Q: The target is an HTH HARE-type domain-containing protein from a Lentisphaerota bacterium, and the binder is a nanobody.

Target sequence: MRCERPLRNLRTGKEFTSKTFIIPPPPKRSLFEVAVEVLRLAKMPMNTREIIEWAIELKLWQPTGTKTPEQTLYGAIHRENKTKEQPRIVRSDLKGKFIYAGE

Starting nanobody: QVQLQESGGGLVQAGGSLRLSCVASGRNISDDYMVWFRQAPGKERKFVAAILDGETDYAESVKGRFTISRDNAKNTVHLQMNSLKPEDTAVYYCHSEDMYDGDEYWGKGTQVTVSS

In silico complex, binder last:
């Protein structure tokens, strides 16, 4: 699945809707679990920045603004590869890019 | 030209401590995935510790004894090694990885020898 364009301001549409409208956040999934879903849907190699951009565009994850989620995800992927015999996200043949390896 | 330069190795008695440093030039490593590896004679290079954005990981064999840290103002990564054992004897390598394009850089290594 390829998003036509992850507009930098797609999530800012909430700024145009003003404010008093409060929606409960979706059920929590870790950034790593979101990345697994993004890579499963995309079926192509992606670096962590690309994964985060897709996650936001697909409304699977929303940034908090307090941290660089790309670094958080990168560390989580490396930790999975060091600790699991069958990691779900692995390095691809393209430098710096990761792929889904589950099933 | 990117260079990683390790220092702080040497000969130490079992139970002692050493502090390794890795100074980078030619690249700002503050956003890199920084790793210490080690290689004993005749063995494969092995993961020791990593740091990214304040989060750390350690090989099981060094947990509680080694601490990785980063001083971004000095473009430097450290490995504090306490309670050293003879099996920690190895050449220790500093490694950096750009998390977006995957470029990797290696230092030349520093020898750590732990005598019993």
């Amino acid at each position: 699945m390829r998003c036509e364009r992850p507009l930098r301001n797609l999530r800012t549409g909430k700024e145009f809707t003003s404010k008093t409208f409060i929606i409960p956040p979706p059920p929590k999934r870790s950034l790593f679990e979101v990345a697994v879903e993004v890579l499963r849907l995309a079926k192509m190699p992606m670096n962590t920045r690309e994964i985060i951009e897709w996650a936001i565009e697909l409304k699977l994850w929303q940034p908090t603004g307090t941290k660089t989620p790309e670094q958080t995800l990168y560390g989580a992927i490396h930790r999975e590869n060091k600790t699991k015999e069958q990691p779900r996200i692995v390095r691809s043949d393209l430098k710096g890019k990761f792929i889904y390896a589950g099933e | 030209q990117v260079q990683l330069q390790e220092s702080g190795g040497g000969l130490v008695q079992a139970g002692g401590s050493l502090r390794l440093s890795c100074v980078a030039s030619g690249r700002n490593i503050s956003d890199d995935y920084m790793v210490w590896f080690r290689q004993a004679p005749g063995k494969e290079r092995k993961f020791v510790a990593a740091i990214l954005d304040g989060e750390t990981d350690y090989a099981e064999s060094v947990k509680g004894r080694f601490t990785i840290s980063r001083d971004n103002a000095k473009n430097t990564v450290h490995l504090q090694m306490n309670s050293l054992k003879p099996e920690d004897t190895a050449v220790y390598y500093c490694h950096s990885e750009d998390m977006y394009d995957g470029d990797e850089y290696w230092g030349k290594g520093t020898q750590v020898t732990v005598s019993s």

How does the starting design sit?

A: Its pose, like every structure and outcome here, is computed; none of these binders has been made or measured. Numbering is sequential along each chain, without an antibody scheme.

The site is largely helical. The binder's Leu52 and Met99 lie against target Gln71 and Tyr74, while its Tyr33 rests on target Tyr74 and His78, and its Tyr100 on target Arg49 and Glu70. Nearby, binder Glu55 and Asp57 form salt bridges with target Arg79, Glu97 with target Arg91, and Asp103 with target Lys95. Each mutant is compared with the parent, the best design so far.

Q: What does Tyr33Pro/Asp103Glu do to the binder?

A: It is predicted to bind much more weakly. In the parent, Tyr33 in CDR1 supplies ring packing and a hydrogen bond to target Lys82, and Asp103 in CDR3 pairs with target Lys95. Proline lacks the aromatic ring and hydroxyl, while glutamate keeps the charge. The mutant cannot be placed reliably, so neither mutation's share is known.

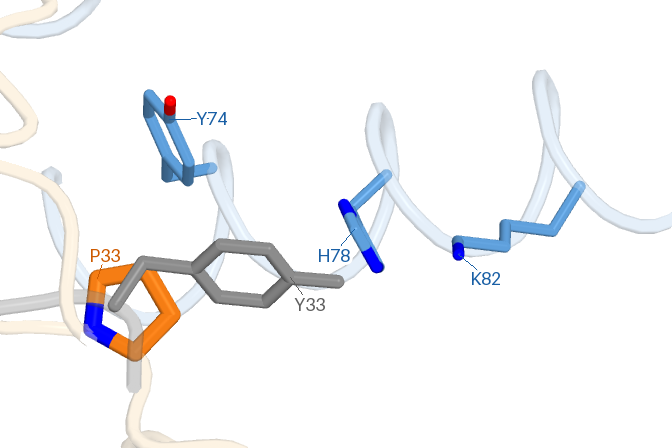
Tyr33Pro, with the old side chain in gray, the new one in orange, and target Tyr74, His78 and Lys82 in blue. Here and below, any dashes link polar atoms that lie close in one sampled model; only those that persist from model to model count as bonds in the text.

Q: What about Glu97Arg?

A: This mutant is also predicted to bind far more weakly. Glu97 in CDR3 touches and hydrogen-bonds to target Tyr74, besides pairing with target Arg91. No dependable pose emerges for arginine, but the likely trouble is a longer, positive side chain facing another positive charge.

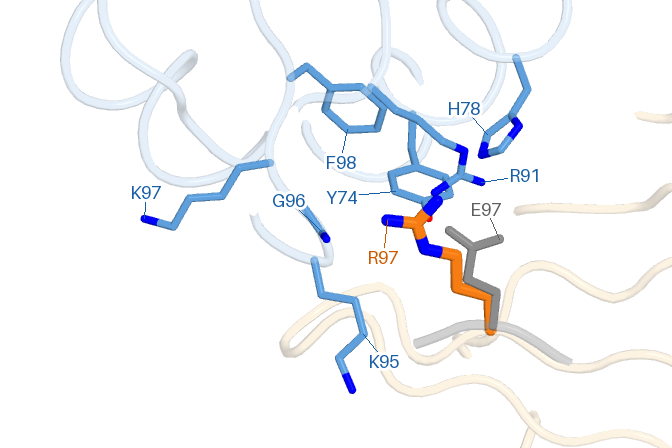
Glu97Arg laid onto the parent's pose, with target residues including Tyr74, His78, Arg91 and Lys95.

Q: And Tyr33Leu/Tyr100Asn?

A: The prediction is that it binds much more weakly. It removes both the ring against target Tyr74 and His78 and the CDR3 ring against target Arg49 and Glu70. Smaller side chains probably cover those patches poorly, though the pose is too uncertain to show it.

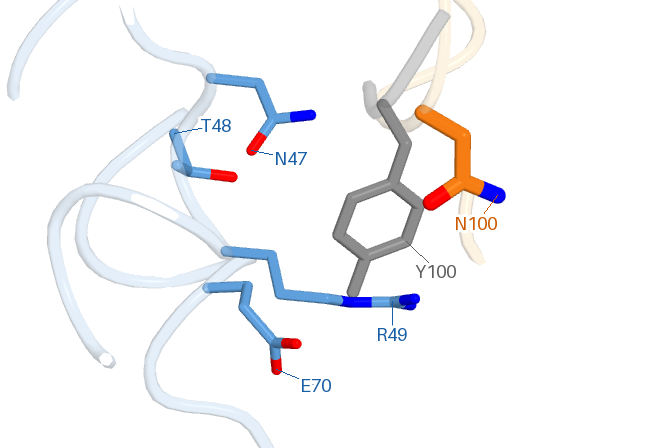
Tyr100Asn beside target Asn47, Thr48, Arg49 and Glu70.

Q: How does Asp53Tyr/Asp57Ser, in CDR2, fare?

A: It is predicted to bind far more weakly, so the starting design remains the parent. There, Asp53 leans on target Gln71 and Asp57 pairs with target Arg79. Tyrosine may crowd the first spot, and serine cannot form a salt bridge at the second. With no trustworthy pose, both explanations stay open.

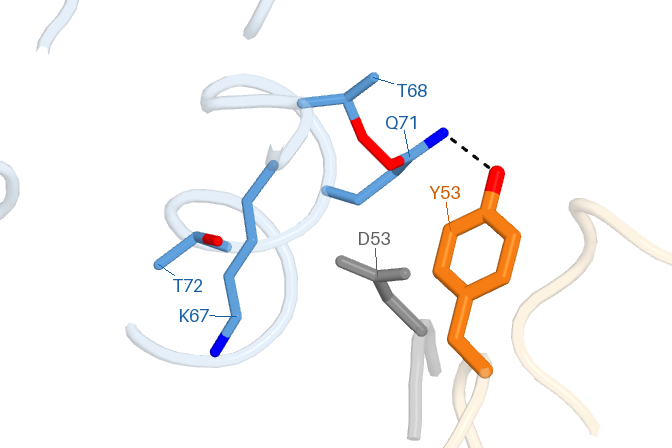
Asp53Tyr near target Lys67, Thr68, Gln71 and Thr72.

Q: What happens with Leu52Ile/Asp101Glu?

A: This one is predicted to bind much more tightly and becomes the parent. Ile52 in CDR2 meets target Gln71 and Tyr74 just as leucine does, and residue 101 in CDR3 only grazes target Lys95 and Gly96 with either acid. Isoleucine branches closer to the backbone and might fit more snugly, but these unchanged contacts do not explain so large a gain.

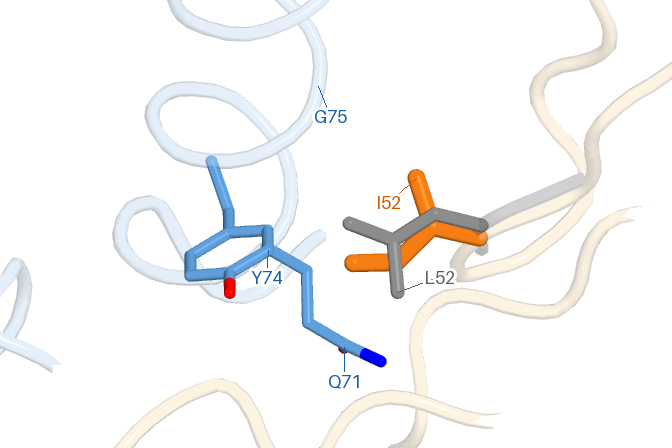
Leu52Ile with target Gln71, Tyr74 and Gly75.

Q: What does Glu55His do?

A: The mutant is predicted to bind about as tightly as the parent and is not kept. In this parent, Glu55 in CDR2 pairs with target Lys67. Histidine trades that salt bridge for a hydrogen bond to target Thr72, and binder Asp53 gains one to target Thr68. The exchanges may roughly cancel.

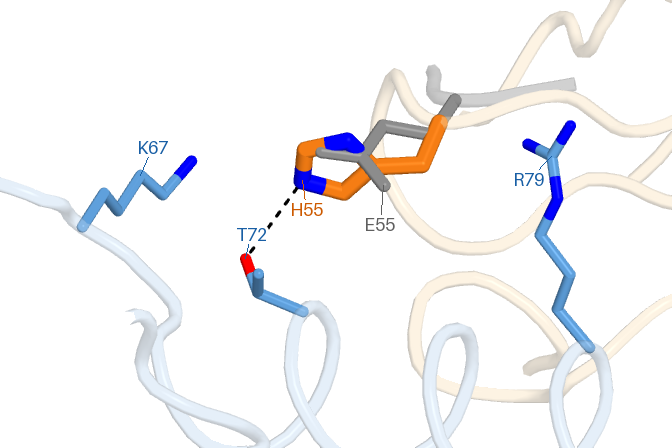
Glu55His among target Lys67, Thr72 and Arg79.

Q: And Asp57Thr/Tyr100Phe?

A: It is predicted to bind more weakly. The parent's Asp57 bridges to target Arg79 and Lys82, whereas neutral threonine hardly reaches Arg79. Phe100 still lies on target Arg49 and Glu70, but loses tyrosine's hydrogen bond to Arg49 and the backbone bond to target Asn47. Binder Glu55 also loses its salt bridge. New hydrogen bonds from binder Asp31 and Asp53 apparently do not compensate.

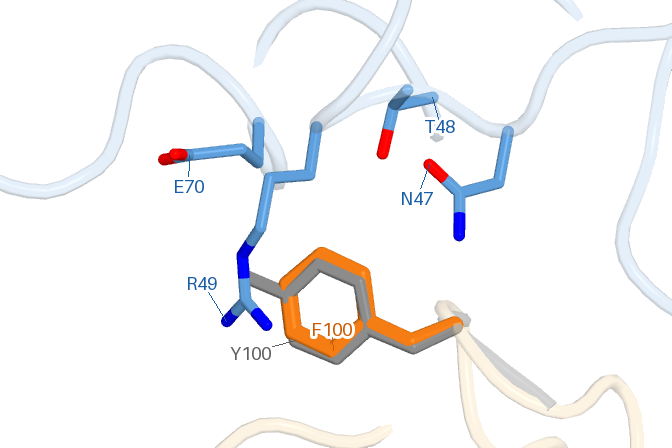
Tyr100Phe with target Asn47, Thr48, Arg49 and Glu70.

Q: How about Asp53Gly/Met99Leu?

A: Predicted to bind more tightly, this mutant takes over as parent. Gly53 gives up most of the contact with target Gln71. Leu99 in CDR3 stays on target Gln71 and Tyr74 but drops methionine's contact with target Glu70. Elsewhere in the binder, Asp31 gains a backbone hydrogen bond to target Gln71, Glu55 loses its salt bridge, and Glu97 stops packing against target Tyr74. Glycine may let its loop settle, or the less flexible leucine may be easier to hold in place; the pair does not tell us which.

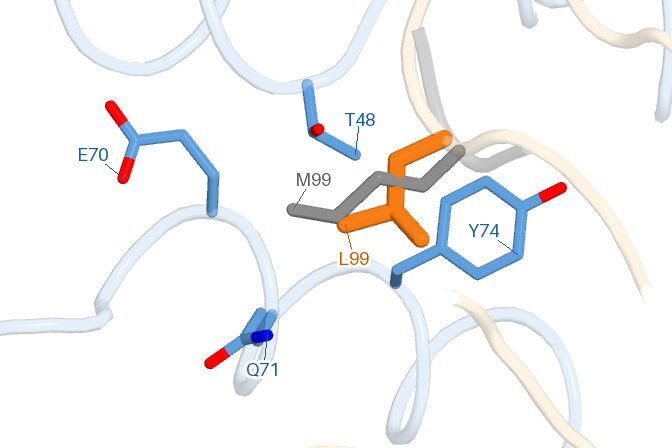
Met99Leu beside target Thr48, Glu70, Gln71 and Tyr74.

Q: What comes of Asp98Glu?

A: It is predicted to bind more tightly, and the mutation is carried forward. Either acid at this CDR3 position only brushes target Tyr74, so direct contact offers no explanation. Binder Tyr100 does gain packing against target Asn47, which suggests a small adjustment of the loop.

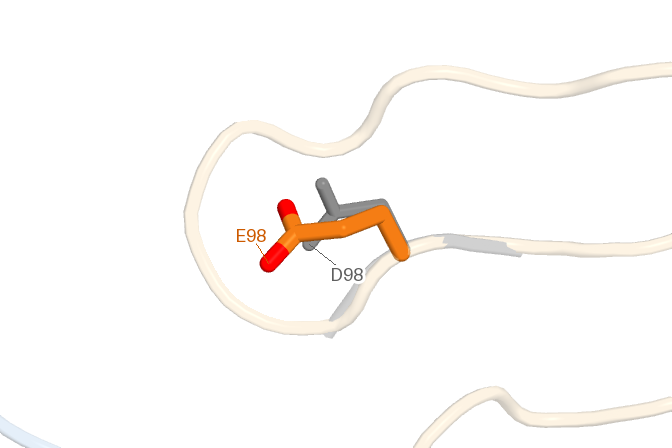
Asp98Glu, with no target residue close enough to be drawn.

Q: And Asp31Leu/Gly53Lys?

A: Together they give a design predicted to bind more weakly. Leu31 in CDR1 keeps the backbone hydrogen bond to target Gln71 but loses the side-chain one. Lys53 adds packing against that same glutamine and a hydrogen bond to target Thr68. Those additions may be outweighed by the lost bond, the loss of glycine's flexibility, or a more positive charge near a basic surface.

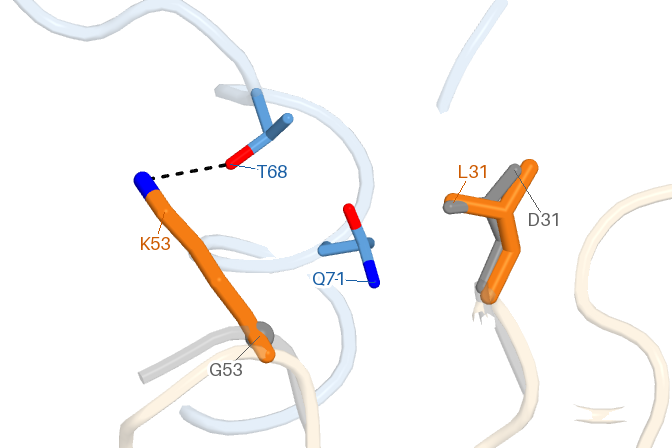
Gly53Lys and Asp31Leu with target Thr68 and Gln71.

Q: What does Leu99Ile do?

A: Predicted binding is essentially unchanged, and leucine stays. Isoleucine covers target Gln71 and Tyr74 as well, although binder Tyr100 loses its packing against target Asn47. A hydrophobic side chain of this size seems to serve with either branching pattern.

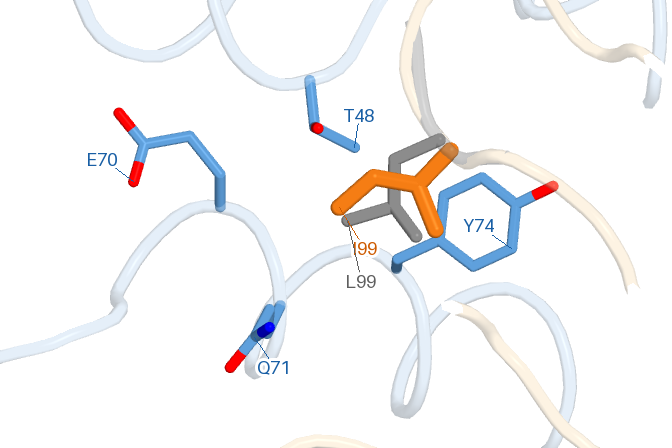
Leu99Ile near target Thr48, Glu70, Gln71 and Tyr74.

Q: How does Tyr33Pro/Gly53Pro fare?

A: It is predicted to bind much more weakly. Pro33 still touches target Tyr74 but loses the packing against target His78 and the hydrogen bond to target Lys82. Pro53 makes fuller contact with target Gln71 than glycine does. Hydrogen bonds also disappear between binder Asp31 and target Gln71, and between binder Glu97 and target His78. Beyond the missing aromatic ring, two rigid prolines may distort the loops.

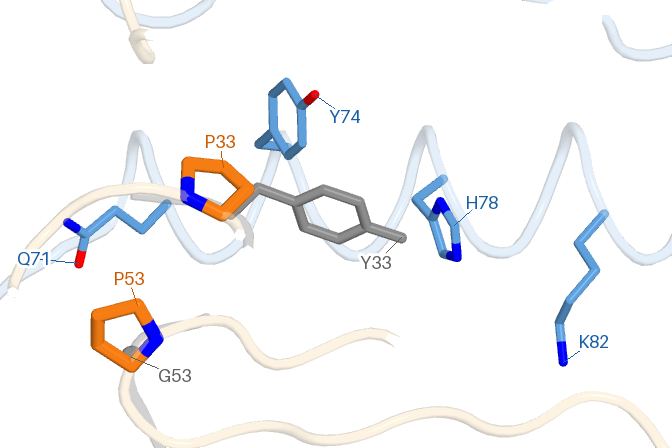
Tyr33Pro and Gly53Pro with target Gln71, Tyr74, His78 and Lys82.

Q: What about Asp31Thr?

A: Mutant and parent are predicted to bind about equally, so the parent stands. Threonine rests against target Gln71 in place of aspartate's backbone and side-chain hydrogen bonds. Those bonds therefore look replaceable, at least when packing takes over.

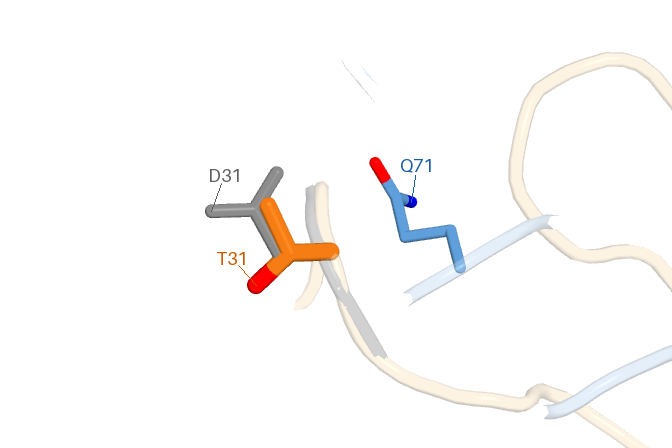
Asp31Thr beside target Gln71.

Q: And Leu99Asp/Tyr100Lys?

A: This mutant is predicted to bind far more weakly, and its placement is unresolved. The parent's Leu99 and Tyr100 together cover target Gln71, Tyr74, Asn47, Arg49 and Glu70. Charged groups are costly to take out of water, which plausibly makes them poor substitutes in this packed stretch.

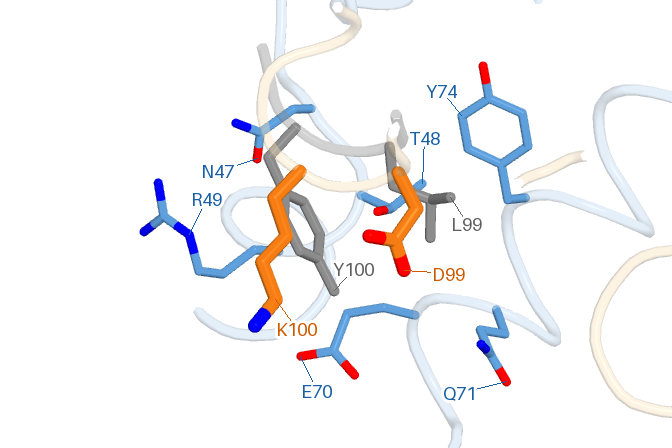
Tyr100Lys and Leu99Asp with target Asn47, Thr48, Arg49, Glu70, Gln71 and Tyr74.

Q: What happens with Leu99Ser?

A: With this mutation alone, the design is predicted to bind much more weakly. Serine still touches target Tyr74 but no longer covers target Gln71, and binder Tyr100 loses its packing against target Asn47. Isoleucine loses that Asn47 contact too without a clear cost, so the likelier cause is the missing hydrophobic bulk at position 99.

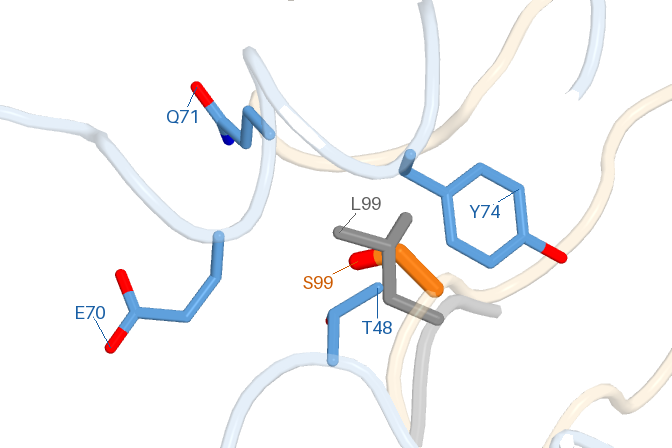
Leu99Ser near target Thr48, Glu70, Gln71 and Tyr74.

Q: How about Glu55Ala/Leu99Phe?

A: It is predicted to bind more weakly. Glu55 only skims target Thr72 in this parent, and alanine makes no lasting contact. Phe99 keeps target Gln71 and Tyr74 and extends to target Glu70, while binder Tyr100 loses its own contact there. The larger ring may displace its neighbor, though removing the charge at position 55 could also matter.

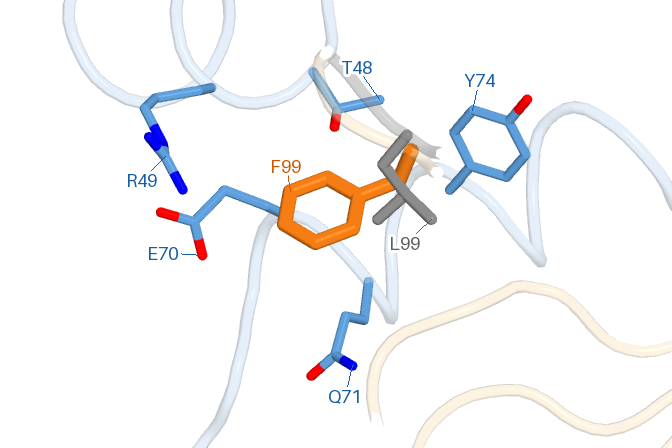
Leu99Phe with target Thr48, Arg49, Glu70, Gln71 and Tyr74.

Q: And Leu99Ile/Glu101Asp?

A: It is predicted to bind about as tightly as the parent, which is retained. Ile99 contacts target Glu70 in addition to Gln71 and Tyr74, and binder Tyr100 again loses packing against target Asn47. Asp101, like glutamate, scarcely meets target Lys95 and Gly96. The acid's length seems unimportant here, hinting that Ile52 matters more in Leu52Ile/Asp101Glu, although no mutant isolates it.

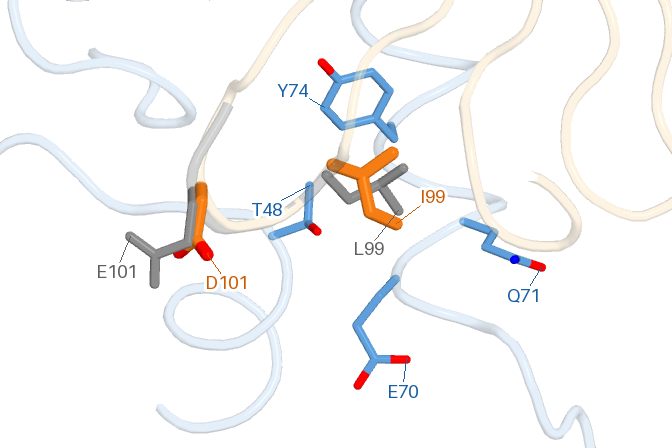
Leu99Ile and Glu101Asp with target Thr48, Glu70, Gln71 and Tyr74.

Q: Which design is best overall?

A: The one carrying Leu52Ile/Asp53Gly/Asp98Glu/Met99Leu/Asp101Glu. It is predicted to bind much more tightly than the starting nanobody, with a confidently modelled interface.

Its sequence: QVQLQESGGGLVQAGGSLRLSCVASGRNISDDYMVWFRQAPGKERKFVAAIIGGETDYAESVKGRFTISRDNAKNTVHLQMNSLKPEDTAVYYCHSEELYEGDEYWGKGTQVTVSS

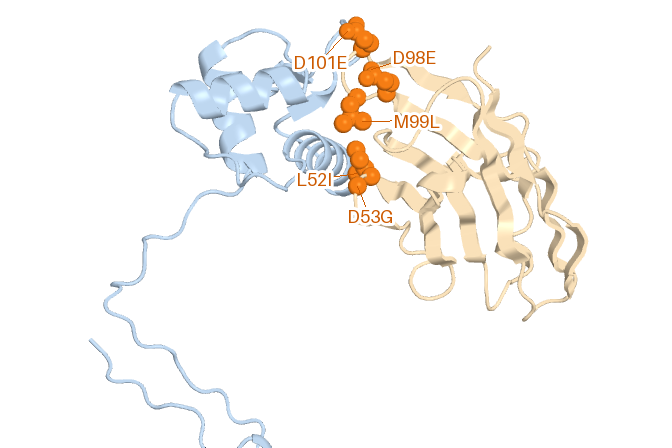
The whole final complex, with the target in pale blue, the binder in pale orange, and side chains that differ from the start as orange spheres.

Q: So what does this target want from a binder?

A: The predictions favor medium-sized hydrophobic side chains over target Gln71 and Tyr74: isoleucine at binder position 52, and leucine or isoleucine at 99. They also favor keeping binder Tyr33 against target Tyr74, His78 and Lys82, and binder Tyr100 against target Asn47, Arg49 and Glu70, though the evidence for both tyrosines comes from double mutants.

Around that core, they favor acids facing the target's basic residues. Binder Glu97 pairs with target Arg91 and hydrogen-bonds to target Tyr74 and His78, binder Asp57 pairs with target Arg79 and Lys82, and binder Asp103 with target Lys95. Glutamate is preferred to aspartate at binder position 98 despite little direct contact, and glycine suits 53. Threonine is tolerated at 31, and histidine at 55.

The clearest things to avoid are a charge reversal at 97 and a small polar residue at 99. Paired mutations also argue, less directly, against proline at 33 or 53, bulk at 53, a neutral residue at 57, an aromatic ring at 99, and charges at 99 and 100.